The surface this binder covers is a stretch of beta strands framed by loops and helical segments, with a mix of aromatic, aliphatic and charged side chains. It belongs to a YhcH/YjgK/YiaL family protein from Paenibacillus, and the binder is a two-helix miniprotein of 63 residues.

Target sequence: MIFSDLTNWERERHTFPAPVRRAIERLQQTDLDGLPAGRHDFGEPGMFLLINEPVTRDWREIKPETHRLYTDIQLLLSGRERMRVAKVSEEQVVTDDKYEAQDIAFYENVHNENTIDMVPGDFIVLFPTDIHRPNCSVEEDMPIRKAVVKVHRDLFATEL

Starting binder: SLTRMERLQIEAAELMAKLTAVRAQYRAVDDDSPEGKALFDLHQETQRALDGVYVALDYEERK

Predicted complex (target, then binder):
Amino acid sequence: MIFSDLTNWERERHTFPAPVRRAIERLQQTDLDGLPAGRHDFGEPGMFLLINEPVTRDWREIKPETHRLYTDIQLLLSGRERMRVAKVSEEQVVTDDKYEAQDIAFYENVHNENTIDMVPGDFIVLFPTDIHRPNCSVEEDMPIRKAVVKVHRDLFATEL
Amino acid sequence: SLTRMERLQIEAAELMAKLTAVRAQYRAVDDDSPEGKALFDLHQETQRALDGVYVALDYEERK
Repeated sequence: MIFSDLTNWERERHTFPAPVRRAIERLQQTDLDGLPAGRHDFGEPGMFLLINEPVTRDWREIKPETHRLYTDIQLLLSGRERMRVAKVSEEQVVTDDKYEAQDIAFYENVHNENTIDMVPGDFIVLFPTDIHRPNCSVEEDMPIRKAVVKVHRDLFATEL
Repeated sequence: SLTRMERLQIEAAELMAKLTAVRAQYRAVDDDSPEGKALFDLHQETQRALDGVYVALDYEERK
């Protein structure tokens, strides 16, 4: 998991994996506020952009999830979001496995969660080993808007 | 008959339309009501299904 922000990007960009760097720099060149919600092509095979507009809820109402094939880069565009993150381990039990059909699995209970409160311009990189509970309310439930870039694992293998 | 790509595109459009309609209904009711909670769950399920279709579309486009 990497938590960062666009304001400090130029000072930190060299520490990121190459496919993440390409994705962030394309996000900076995209009129994200002008895009409709949904899927958008994002410059190369194995990389696509989702514009999502969920409503945040109490973390107890949101199931933790993992992906197997794709890394998420989630950039908050508006509102406030709490992200809860833990690492995959033997004590973490998948309760709903949809990896084959949807590249997602769900958990009921997760141990050792860490909390990250995000503001617009913050982004988080969530690898397949990061269990995350997105769209949690900081205080009140509210609408948010975010850009989610999905990056296929093959792009990491070829960029080293 | 439709190709797999065309079926996925139609499914994505249908799920997006459903998501939009559910979101509008959800914003019109009290969050804490039984109706508000049911609409939130339906929104979440619809979004998950749509995300799965987007993953499947990425695979079809890469072939």

All structures and outcomes here are computed, and none has been measured. Each trial modifies the best design so far and is judged against it. Substituted residues are always the binder's, and the partners they touch are the target's.

Problem: Binder Leu57 grazes target Arg39, while Arg62 touches Pro45, hydrogen-bonds to His152 and pairs with Asp154. Do tyrosine in place of Leu57 and isoleucine in place of Arg62 make the binder stick better?

Solution: No, predicted binding worsens. The variant cannot be placed reliably on the target, so its contacts offer no explanation.

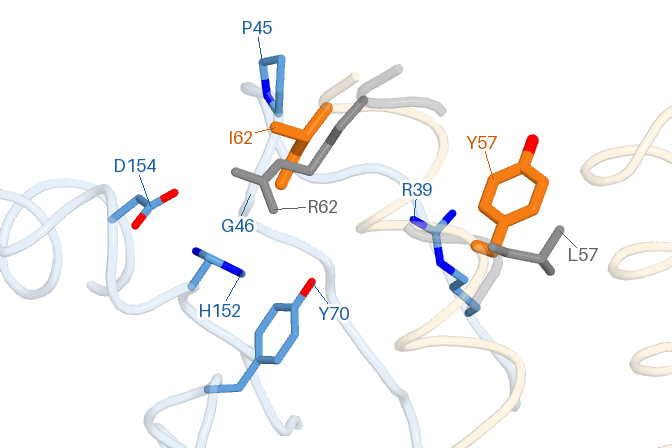
Tyrosine in place of Leu57 and isoleucine in place of Arg62, near target Arg39, His152 and Asp154, with old side chains gray, new ones orange and target residues blue. Only one of the repeated predictions is pictured each time, with dashes for its possible hydrogen bonds; the text counts only contacts that most of the models share.

Problem: Asp58, in the second helix, forms a salt bridge with target Arg39, touches Phe48 and hydrogen-bonds to Tyr70. Is glycine in its place harmful or helpful?

Solution: Harmful, by prediction. No dependable complex emerges, but glycine cannot supply those side-chain contacts and may also loosen the helix.

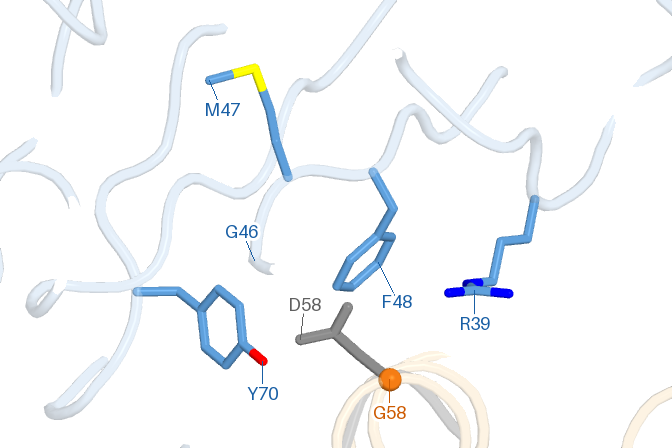
Glycine in place of Asp58, overlaid on the earlier design's pose beside target Arg39, Phe48 and Tyr70.

Problem: Met16, in the first helix, brushes target Ala37 and Gly38. Should phenylalanine in its place be avoided?

Solution: Not necessarily; it is predicted to be neutral. The ring rests on Ala37, apparently adding little, and methionine stays.

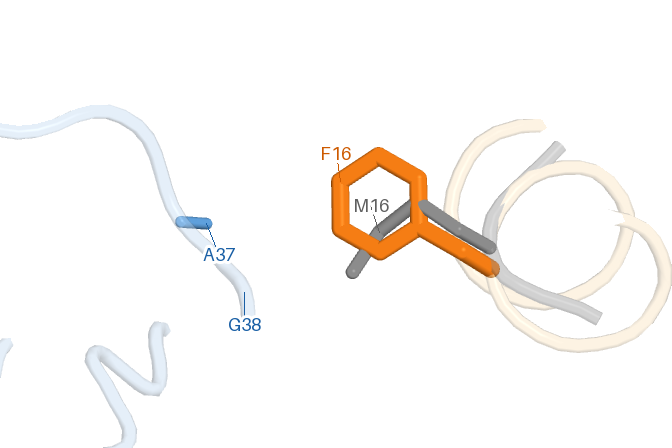
Phenylalanine in place of Met16, beside target Ala37 and Gly38.

Problem: Binder Gln44 skims target Glu61 and Ile62, and Asp51 skims Leu50. Do methionine in place of Gln44 and valine in place of Asp51 improve binding?

Solution: No, computed binding stays roughly where it was. Met44 finds no lasting partner and Val51 only just reaches Leu50 and Lys150, so probably little new surface is buried. Neither is kept.

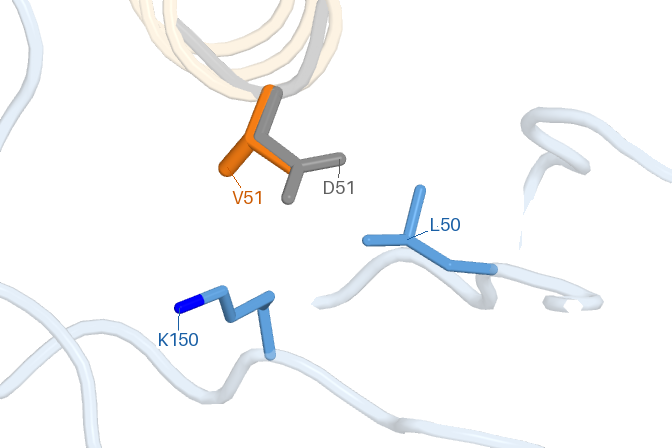
Valine in place of Asp51, near target Leu50 and Lys150.

Problem: Asp31, in the binder's loop, pairs with target Arg57 but lies near the similarly charged Asp141. Leu57 grazes target Arg39. Are arginine in place of Asp31 and glutamate in place of Leu57 harmful or helpful?

Solution: Helpful in the model, and both carry forward. Arg31 forms a salt bridge with Asp141, and Glu57 forms one with Arg39. Better charge matching is the likely reason, though their shares cannot be separated.

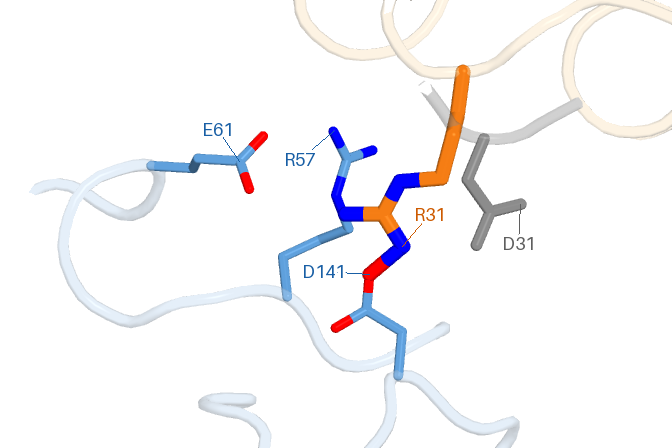
Arginine in place of Asp31, with target Arg57, Glu61 and Asp141.

Problem: Binder Met16 brushes target Ala37 and Gly38, while Phe40 leans on Arg57. Should leucine in place of Met16 with glycine in place of Phe40 be avoided?

Solution: No, the pair boosts predicted binding and is kept. Leu16 settles against Ala37 and Gly38, and the Gly40 backbone hydrogen-bonds to Arg57. That arginine gains a salt bridge with binder Asp41 but loses its hydrogen bond to binder Tyr26. Binder Arg23 and His43 now reach target Glu53 and Pro54, so the pair may allow a closer fit.

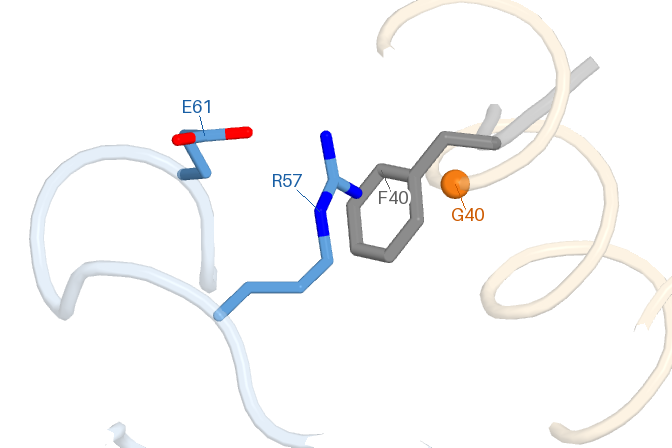
Glycine in place of Phe40, near target Arg57 and Glu61.

Problem: Binder Leu16 contacts target Ala37 and Gly38, and Tyr54 lies against Gly38, Arg39, Phe48 and Leu50. Do phenylalanine in place of Leu16 and lysine in place of Tyr54 strengthen binding?

Solution: No, predicted binding is far worse, with no trustworthy placement. Since Phe16 was tolerated earlier, suspicion falls on swapping an aromatic ring for a charge beside Arg39.

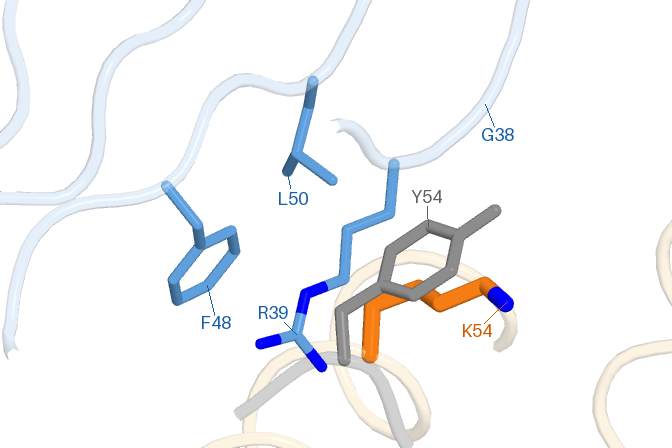
Lysine in place of Tyr54, with target Gly38, Arg39, Phe48 and Leu50.

Problem: Binder Lys37 lightly touches target Arg57 and Glu61, while Asp58 engages Arg39, Phe48 and Tyr70. Are tryptophan in place of Lys37 and tyrosine in place of Asp58 harmful or helpful?

Solution: Very harmful, as modelled. Trp37 only grazes Arg57. Tyr58 rests on Tyr70 and His152 but gives up the salt bridge and hydrogen bond, a plausible cost given the earlier glycine result at this position.

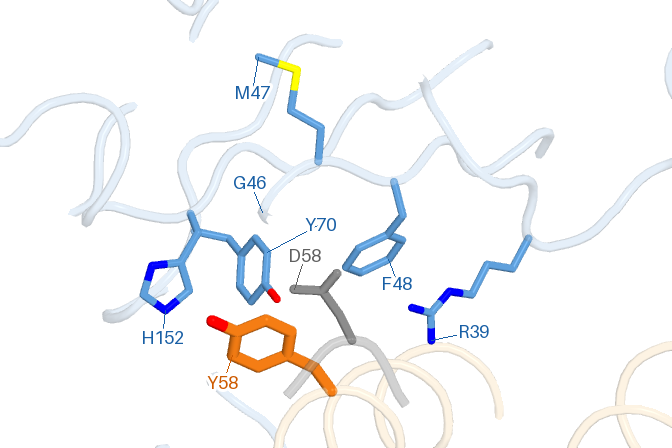
Tyrosine in place of Asp58, among target Arg39, Phe48, Tyr70 and His152.

Problem: Binder Asp41 forms a salt bridge with target Arg57. Should glutamate in its place be avoided?

Solution: Not necessarily; predicted binding is about the same, and aspartate stays. Glu41 hardly reaches Arg57, and binder Gly40 loses its hydrogen bond there. The contacts do not explain why this costs so little.

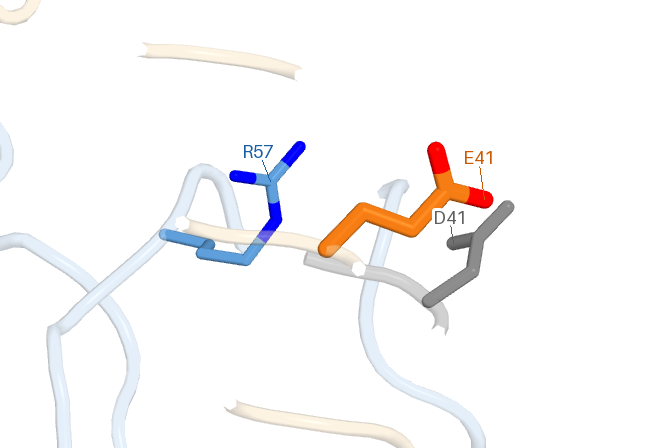
Glutamate in place of Asp41, beside target Arg57.

Problem: Binder Tyr26 rests on target Val55, and Tyr54 covers Gly38, Arg39, Phe48 and Leu50. Do glutamate in place of Tyr26 and asparagine in place of Tyr54 make the binder stick better?

Solution: No, computed binding falls sharply. Glu26 only skims Val55, and Asn54 keeps three partners but loses Gly38. The smaller polar side chains probably bury less surface than the rings.

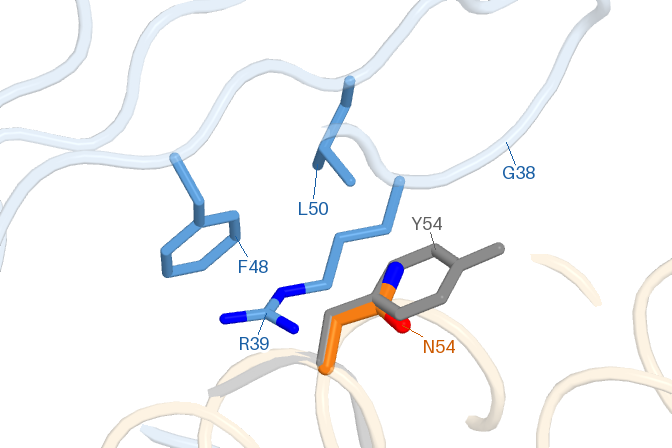
Asparagine in place of Tyr54, with target Gly38, Arg39, Phe48 and Leu50.

Problem: Near the binder's C terminus, Tyr59 grazes target Tyr70, and Arg62 bonds with His152 and Asp154. Are leucine in place of Tyr59 and methionine in place of Arg62 harmful or helpful?

Solution: Helpful by a large predicted margin, and both join the best design so far. Leu59 nestles against Leu69 and Tyr70, and Met62 against Pro45, Gly46 and His152. Binder Asp58 also gains a hydrogen bond to the target's Gly46 backbone. Snug nonpolar contact seems to outweigh the lost polar bonds.

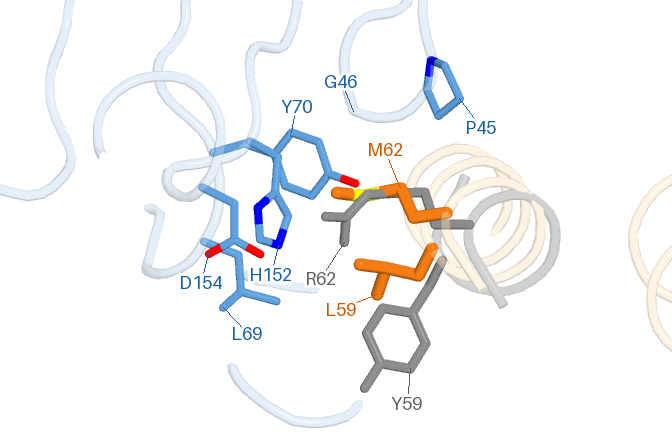
Leucine in place of Tyr59 and methionine in place of Arg62, near target Pro45, Leu69, Tyr70 and His152.

Problem: Binder Arg31 now rests on target Val55, and Leu59 on Leu69 and Tyr70. Should lysine in place of Arg31 with tyrosine in place of Leu59 be avoided?

Solution: Yes, predicted binding drops steeply. Lys31 touches Asp141, Tyr59 keeps only Leu69, and binder Gln44 loses a hydrogen bond to target Arg57. Tyrosine may fit less well than leucine, but either substitution could be responsible.

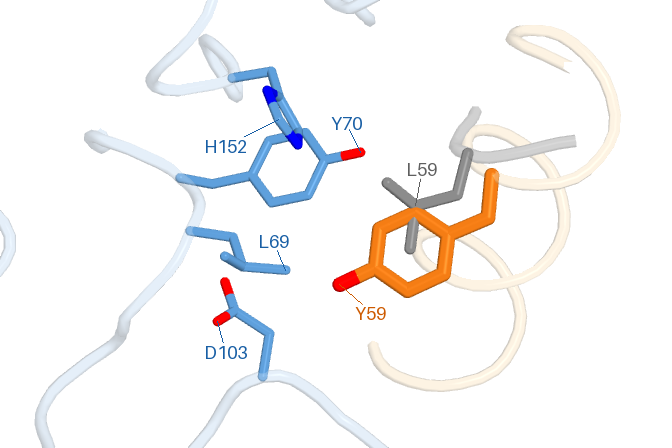
Tyrosine in place of Leu59, near target Leu69 and Tyr70.

Problem: Binder Arg31 contacts target Val55, and Glu57 pairs with Arg39. Do lysine in place of Arg31 and glutamine in place of Glu57 improve binding?

Solution: No, binding is expected to weaken. Lys31 gains a salt bridge with Asp141, but neutral Gln57 scarcely meets Arg39. Binder Arg27 and Gln44 also lose contacts, and the new bridge apparently cannot compensate.

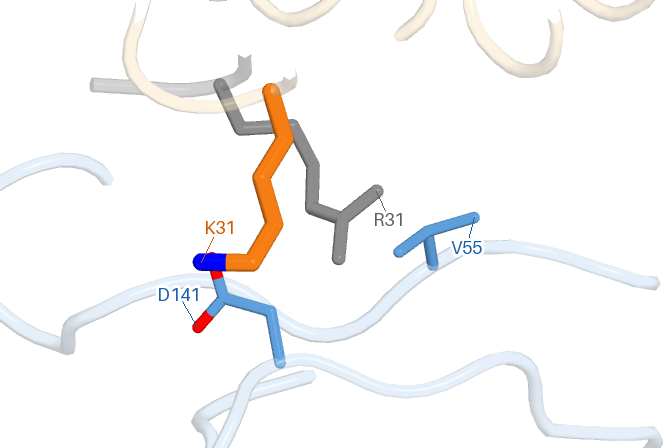
Lysine in place of Arg31, with target Val55 and Asp141.

Problem: Binder Arg31 lies on target Val55, and Met62 on Pro45, Gly46 and His152. Are alanine in place of Arg31 and glutamate in place of Met62 harmful or helpful?

Solution: Severely harmful, by prediction. Both new residues make only glancing contacts, binder Gln44 loses its hydrogen bonds, and binder Tyr54 slips off target Phe48. A carboxylate probably suits methionine's site poorly, especially with target Asp154 nearby, though alanine may contribute.

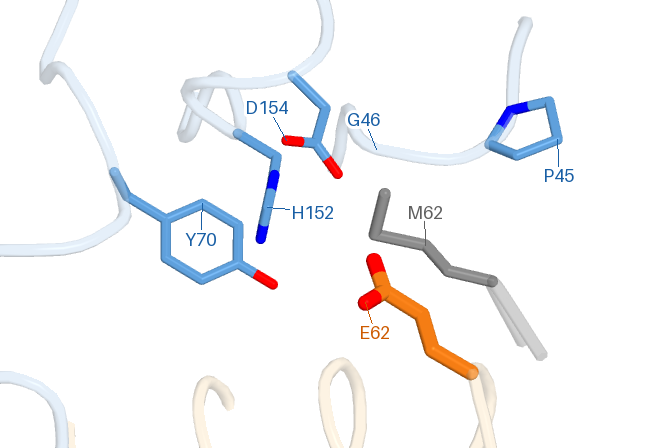
Glutamate in place of Met62, near target Pro45, Gly46, His152 and Asp154.

Problem: Binder Arg31 touches target Val55, and Glu57 has its salt bridge with Arg39. Should proline in place of Arg31 with glutamine in place of Glu57 be avoided?

Solution: Yes, modelled binding drops. Pro31 has no stable partner, Gln57 touches Arg39 without pairing charges, and binder Arg23 and Gln44 lose polar bonds. Both Gln57 variants fare worse, suggesting the charge matters, but both also replace Arg31.

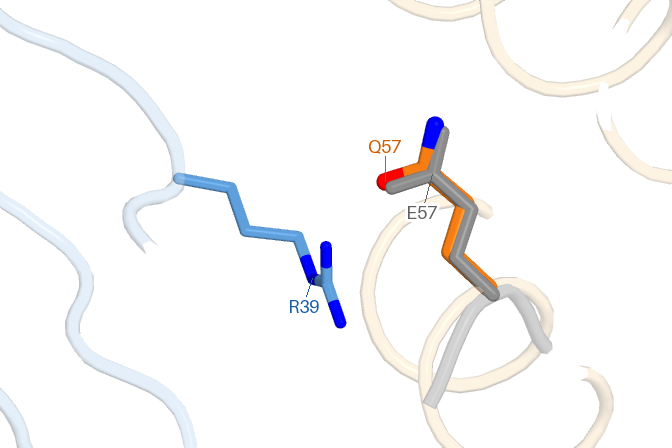
Glutamine in place of Glu57, beside target Arg39.

Problem: Binder Gly40 now just brushes target Arg57, while Tyr54 covers Gly38, Arg39, Phe48 and Leu50. Do histidine in place of Gly40 and tryptophan in place of Tyr54 tighten the complex?

Solution: No, predicted binding is worse. Trp54 keeps the same partners and His40 leans on Arg57, but binder Lys37 and Asp41 lose their bonds to that arginine, and binder His43 leaves target Pro54. Bulk at position 40 may crowd this loop, consistent with the earlier gain when Phe40 was replaced.

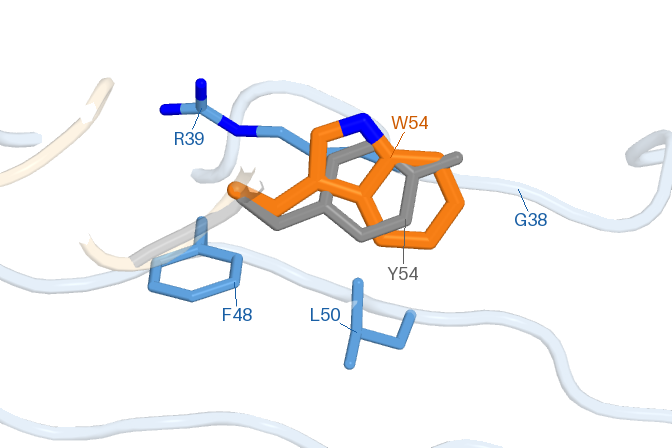
Tryptophan in place of Tyr54, with target Gly38, Arg39, Phe48 and Leu50.

Problem: Arg48, midway along the second helix, pairs with target Glu65 and lies against Phe106. Is tyrosine in its place harmful or helpful?

Solution: Helpful in the prediction, and it is kept. Tyr48 contacts both Ile104 and Phe106. Covering these hydrophobic residues is probably worth more than the salt bridge.

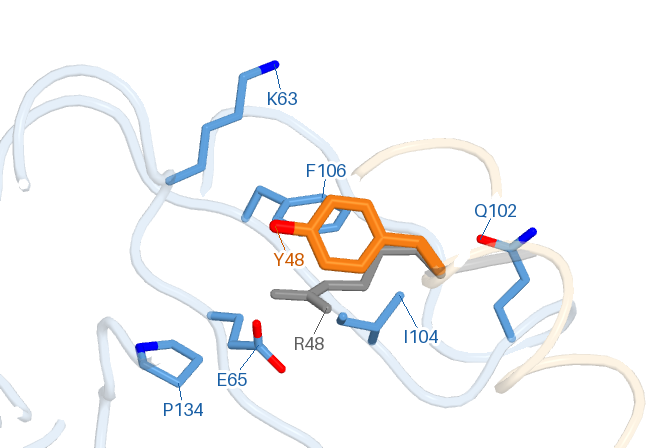
Tyrosine in place of Arg48, near target Glu65, Ile104 and Phe106.

Problem: Binder Lys37 grazes target Arg57 and Glu61. Should glutamine in its place be avoided?

Solution: Not necessarily; the computed effect is neutral, so lysine stays. Gln37 hydrogen-bonds to Arg57, perhaps gaining little over bonding to water.

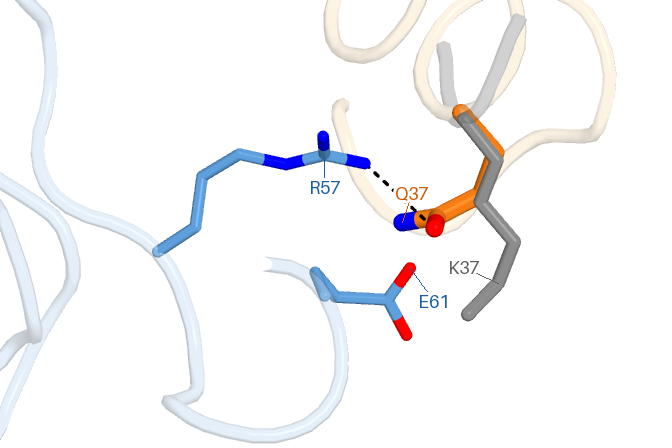
Glutamine in place of Lys37, with target Arg57 and Glu61.

The best design overall is the one that introduces Tyr48, also carrying Leu16, Arg31, Gly40, Glu57, Leu59 and Met62. It is predicted to bind far better than the start, with a confidently modelled interface.

Final binder: SLTRMERLQIEAAELLAKLTAVRAQYRAVDRDSPEGKALGDLHQETQYALDGVYVAEDLEEMK

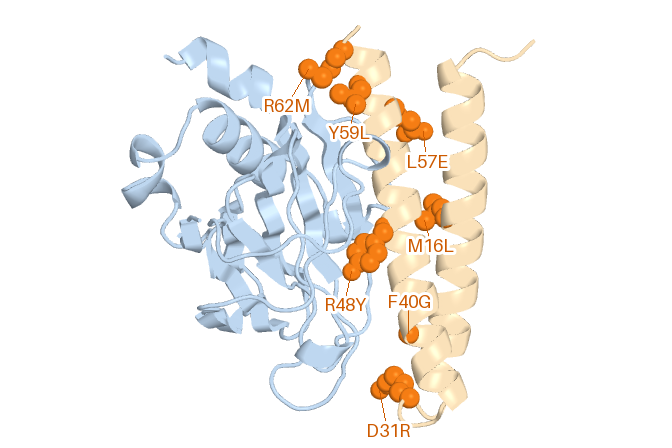
The final complex, with the target pale blue, the binder pale orange and side chains that differ from the start as orange spheres.

The predictions favor an interface carried mainly by the binder's second helix. Tyrosine suits position 54, over target Phe48 and Leu50, and position 48, over Ile104 and Phe106. Nonpolar Leu59 and Met62 together suit the surface around target Tyr70 and Pro45. Acidic side chains at binder positions 57, 58 and 61 surround target Arg39, with Asp58 also hydrogen-bonding to Gly46 and Tyr70. By the target loop bearing Val55 and Arg57, the favored designs have arginine at 31 and glycine at 40.

The predictions discourage replacing Asp58. Less certainly, because these substitutions come in pairs, they also discourage losing the ring at 54, neutralizing 57, replacing Arg31, and placing bulk at 40, tyrosine at 59 or a negative charge at 62.